Our target is an RNA-binding S4 domain-containing protein from a candidate division TA06 bacterium: MRLDLFLKTSRLIRKRTFAKKVCDAGLVKVDGQNARPAKEIREGQTISIQTPTRLLEVKVVRIPKGNVSKNDAVSLYQIIKDEYQE

Our starting binder is a nanobody: QVQLQESGGGLVQAGGSLRLSCAASGSSISDYYMGWYRQAPGKQRELVAHSFTSDIIQYADSVKGRFTISRDNAKNTVYLQMNSLKPEDTAVYYCNAVSKGGIFFGASYWGQGTQVTVSS

Folding the sequences together gives this model.
């Protein structure tokens, strides 16, 4: 599954077009490396999203085969770290 | 727009328990991802517990098995039951609400915080 689609499907980022912009801005890393929106995501990888005010780091638990409900979306990942800087 | 007010903090000896409350007004907590964060002096504000729903909950590793987040939708209130408290749990505890639609960039609302102090 593409990174931008995973971010939207997991509801980490609401809209796929915004997920693409966030990736293109260099705010998203997969396993510590900047990742393009098209990067294929696999179970066990670590995704981080960082702005000046927040760091969110998650482990990919499951890659869904299609759309998921709001409740099931949170089961796709485990939060490793969630920190606010103000 | 939701407004949050924490209560239940205080001074407690190591091994003791406290229950924090977060009363919400202006909107229903059922419309939000709810969470507890804590901040010790000189540190970043860090996640303690996330209640995505009443049944879907994630904890920071440092508090697993000791802390329990829960919701009471009828009272529009979120709780944090803290057991087996350690000096390392000393911090200001903040309630957080994030609007549904995206956990990272959703609108985020904070309470004023409640101090928890654990003495050895």

The nanobody's CDR3 loop runs along target R11 and L12 and sets two phenylalanines against a largely hydrophobic patch. CDR2 meets the target around V74, while the framework holds the stretch from D82 to Q85. All the structures and binding changes here come from computation, and none has been checked by experiment. Each design makes its swaps in the parent, meaning the best binder so far.

We begin with F52->T, which is predicted to be neutral for binding. Threonine rests against target V74 as the ring does, so an aromatic group seems optional here. We keep the parent.

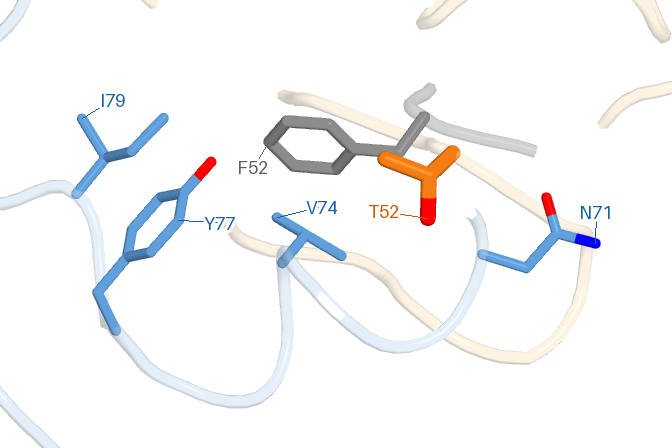
F52->T near target N71, V74, Y77 and I79, with the old side chain gray, the new one orange and target residues blue. The close-ups each come from a single predicted structure, whose polar contacts are dashed; the text goes by what most predictions agree on, which may be fewer bonds.

Next come Y33->F and F52->Y together. Put simply, the binder is expected to stick less tightly. In the parent, Y33 grazes target R11 and K70, and F52 meets target V74. The new design has no reliable modelled placement, so contacts cannot explain the loss.

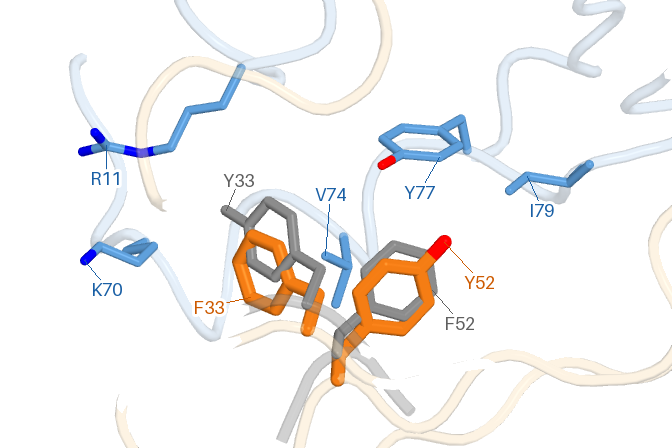
Y33->F and F52->Y, with target R11, K70 and V74.

In CDR3, F104->P lowers predicted binding. Phenylalanine lies against target I49, T51, R54 and L56, with backbone hydrogen bonds to L12 and R54. Proline merely touches target L12 and L56. It has neither a broad ring nor a backbone NH, which probably accounts for the drop.

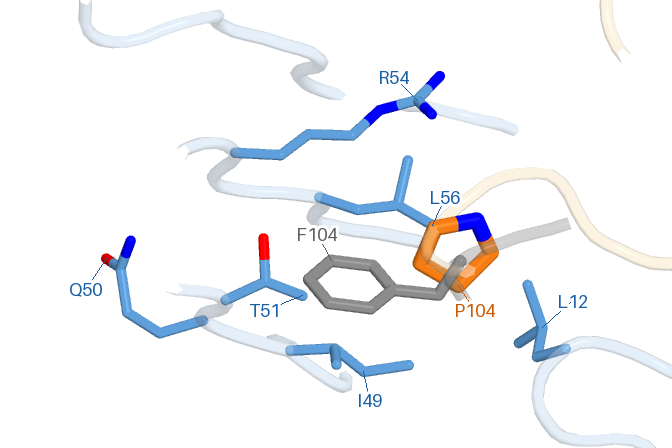
F104->P among target L12, I49, T51, R54 and L56.

G102->S is likely a wash, by the computation. Glycine only skims the target loop, whereas serine hydrogen-bonds to the backbone of target L12 and R14. The added contacts bring no clear benefit, and glycine stays.

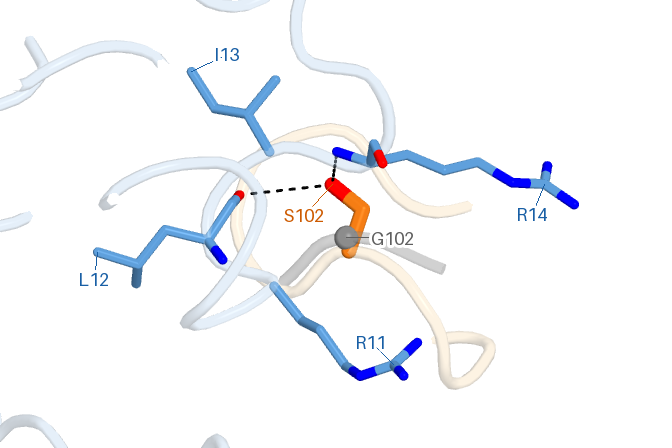
G102->S beside target R11 through R14.

I103->R is classed as reducing predicted affinity. Arginine keeps isoleucine's backbone bonds and adds hydrogen bonds to target L12 and Y77, but it puts positive charge beside target R54. That charge, in a partly greasy spot, may outweigh the gains.

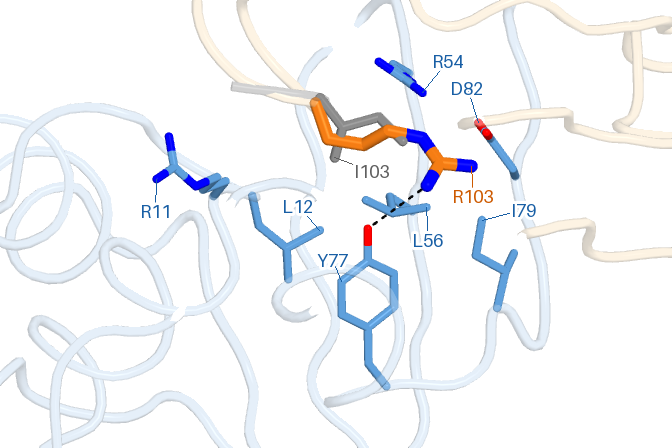
I103->R near target L12, R54, Y77 and I79.

For binding to the target, Y59->W is computed to be neutral. Tyrosine makes no lasting contact, and tryptophan only brushes target Q78 and I79, probably too lightly to matter. Our parent is still the starting nanobody.

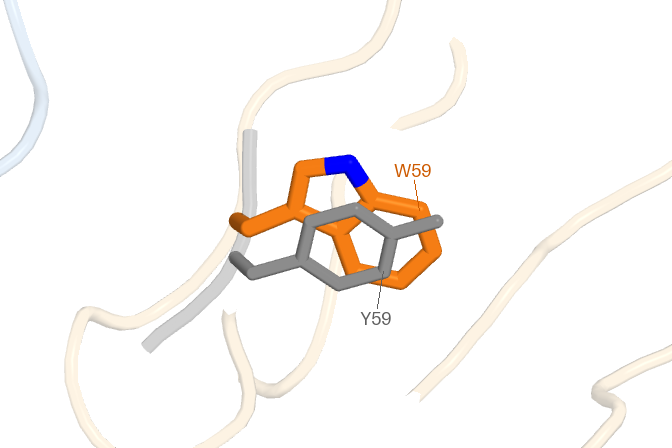
Y59->W, with no target residue close enough to draw.

I103->L makes the binder stick far more tightly in the prediction. Leucine preserves the backbone bonds to target R11 and R54, adds one to L12, and reaches Y77. Moving the side-chain branch one carbon outward may let the loop settle better while staying hydrophobic. This design becomes the parent.

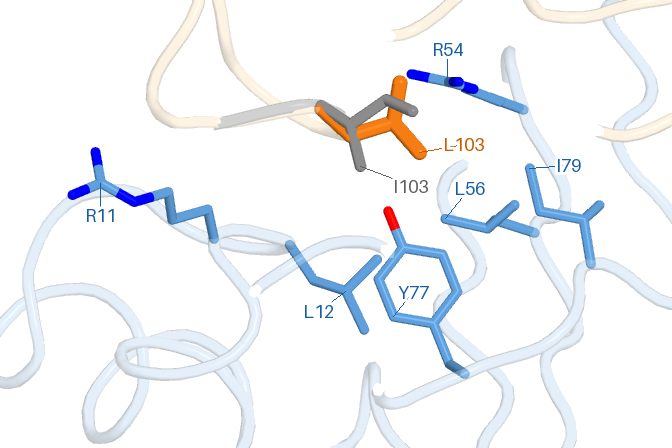
I103->L with target R11, L12, R54 and Y77.

Here V98->K raises predicted binding. Valine has no steady partner, while the longer lysine hydrogen-bonds to target Y84. That reach may be worth the cost of lying near the like charge of target R54. We carry K98 forward.

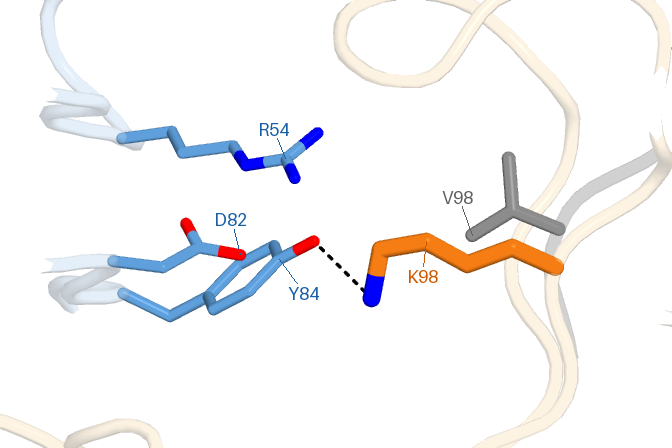
V98->K near target R54, D82 and Y84.

Pairing F52->Y with I56->Y is a likely setback, according to the prediction. Both positions still touch target V74, but binder position 56 trades target N71 for S75. The extra bulk may fit poorly, though we cannot separate the two swaps.

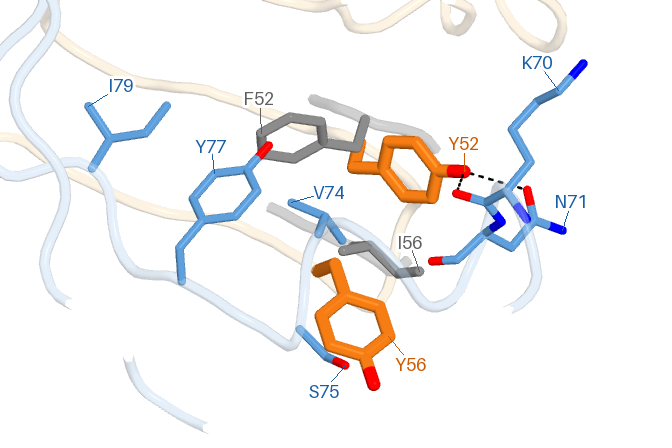
F52->Y and I56->Y near target N71, V74 and S75.

I56->T falls in the neutral class for predicted affinity. Threonine gives up target N71 and keeps V74, suggesting that this N71 contact is dispensable. The parent stands.

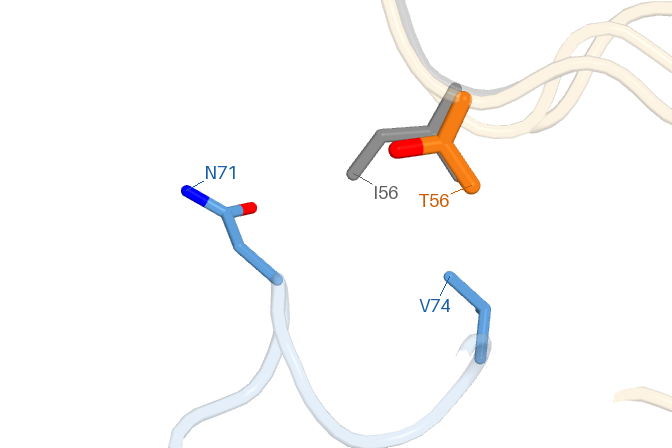
I56->T beside target N71 and V74.

F105->L is predicted to be detrimental to binding. The ring spans target I13, F18 and V22, while leucine reaches only F18, and binder L103 loses its backbone bond to target L12. Being hydrophobic is apparently not enough without the size to cover this patch.

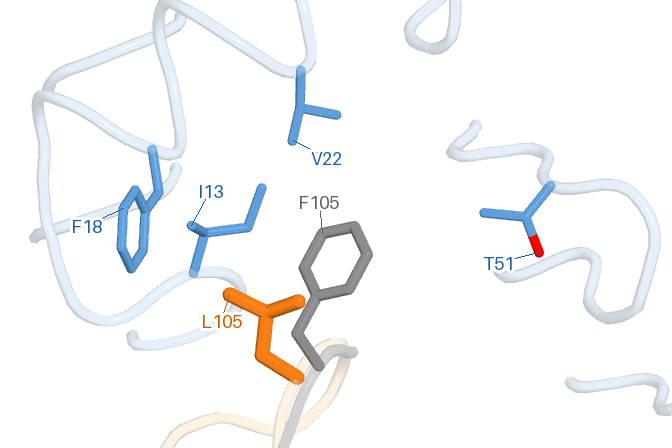
F105->L with target I13, F18, V22 and T51.

Now take Y33->R with G106->D. The pair is expected to make the binder stick more tightly. Where tyrosine only grazes the target, arginine hydrogen-bonds to the backbone of target R11. Where glycine has no steady contact, aspartate forms a salt bridge with target R14. Binder K100 also gains a backbone bond to target R11. Either swap or both could be responsible, and both enter the parent.

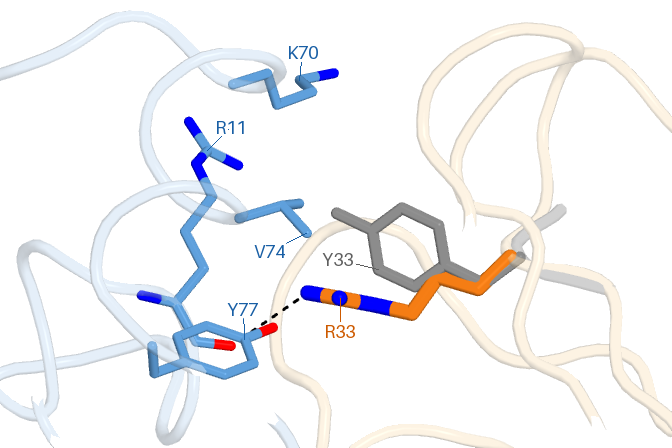
Y33->R near target R11, K70, V74 and Y77.

L103->W lowers modelled binding. Leucine nestles against target L12, L56 and Y77, whereas tryptophan lies against R11, I13 and R14 and loses the position's backbone hydrogen bonds. It seems too large for the space leucine fills.

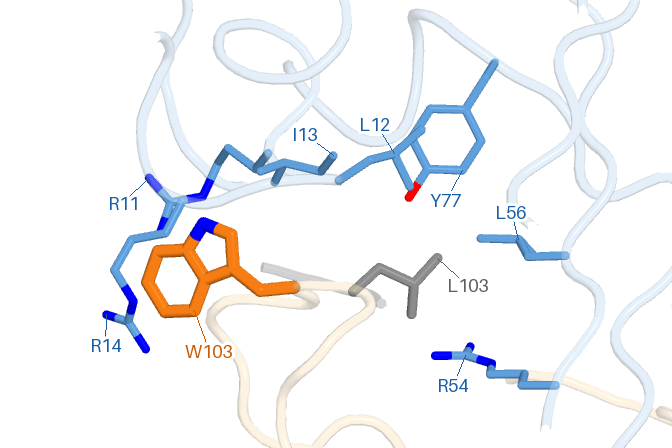
L103->W among target R11 through R14, L56 and Y77.

G102->V with D106->R is predicted to be a large setback. Valine presses on target I13 and R14, which glycine only skims, and the salt bridge to target R14 gives way to two neighbouring positive charges. Repulsion is a plausible cause, but valine may also strain the loop.

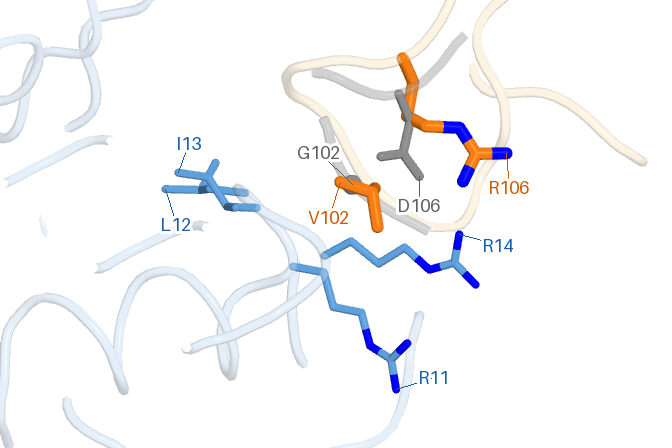
G102->V and D106->R beside target R11 through R14.

The computation classes K100->G as affinity-reducing. Lysine leans on target K70 and makes a backbone bond to target R11. Glycine retains only a faint touch on K70, and binder R33 loses its bond to target R11 as well. A floppier loop may contribute.

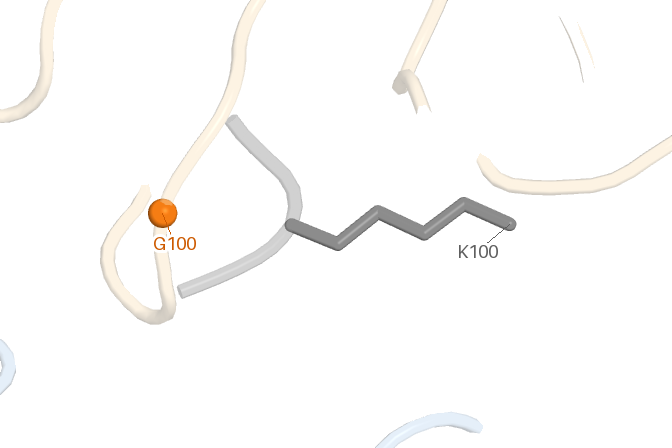
K100->G, with the old binder laid onto the new pose and no target residue close enough to draw.

For predicted binding, K98->E is strongly detrimental. Glutamate keeps the hydrogen bond to target Y84 and turns a like-charge approach to target R54 into a salt bridge, so the local contacts do not explain the result. The cost may lie elsewhere: binder R33 lets go of target R11, and binder F52 of target K70 and N71.

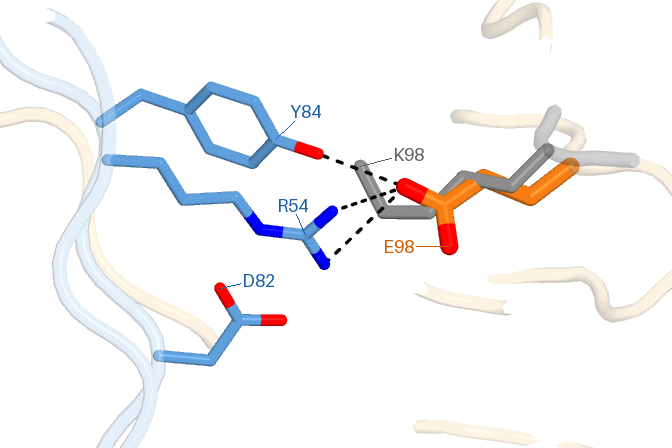
K98->E near target R54, D82 and Y84.

With F52->I and I56->Y, the binder is expected to hold on less tightly. Both positions keep target V74, but position 52 loses target K70 and N71, and position 56 shifts from target N71 to S75. Both designs containing Y56 fare worse, which casts suspicion on it without isolating it.

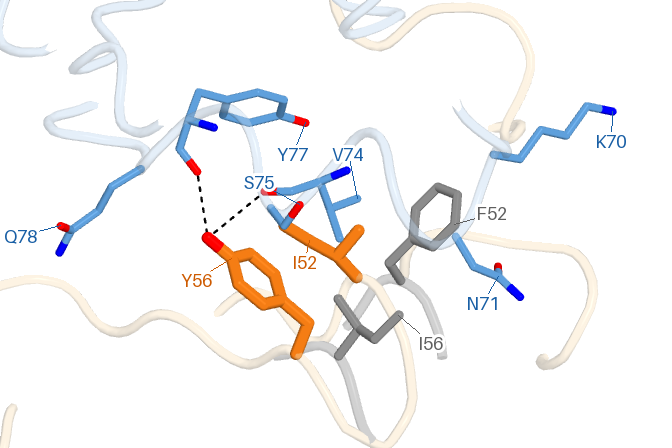
F52->I and I56->Y with target K70, N71, V74 and S75.

The best design overall carries Y33->R, V98->K, I103->L and G106->D. It is predicted to bind far better than the start, and its interface is modelled with confidence.

Here is its sequence: QVQLQESGGGLVQAGGSLRLSCAASGSSISDYRMGWYRQAPGKQRELVAHSFTSDIIQYADSVKGRFTISRDNAKNTVYLQMNSLKPEDTAVYYCNAKSKGGLFFDASYWGQGTQVTVSS

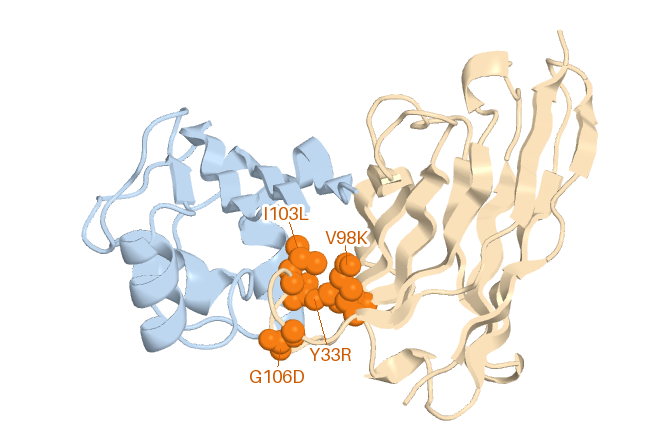
The whole final complex, with the target pale blue, the binder pale orange and the side chains that differ from the start as orange spheres.

So what does this target want? The predictions favor a hydrophobic CDR3 tip whose backbone pairs with target R11 and L12. That means leucine at binder position 103, the clearest single gain, and phenylalanines at 104 and 105 to cover the patch around target I13, F18, I49 and L56. Around that tip, they favor lysines at binder 98 and 100, and R33 together with D106, facing target R11 and R14 respectively.

Binder Y37, R45, L47, Q58 and W110 hold the target between Y77 and Y84, though no swap tests them. Binder positions 52 and 56 meet target V74, and each tolerates threonine on its own.

In the binder, the predictions argue against arginine or tryptophan at 103, proline at 104, leucine at 105, glycine at 100, and the paired swaps that put tyrosine at 52 or 56. They argue most strongly against glutamate at 98, despite its salt bridge, and against V102 combined with R106 beside target R14.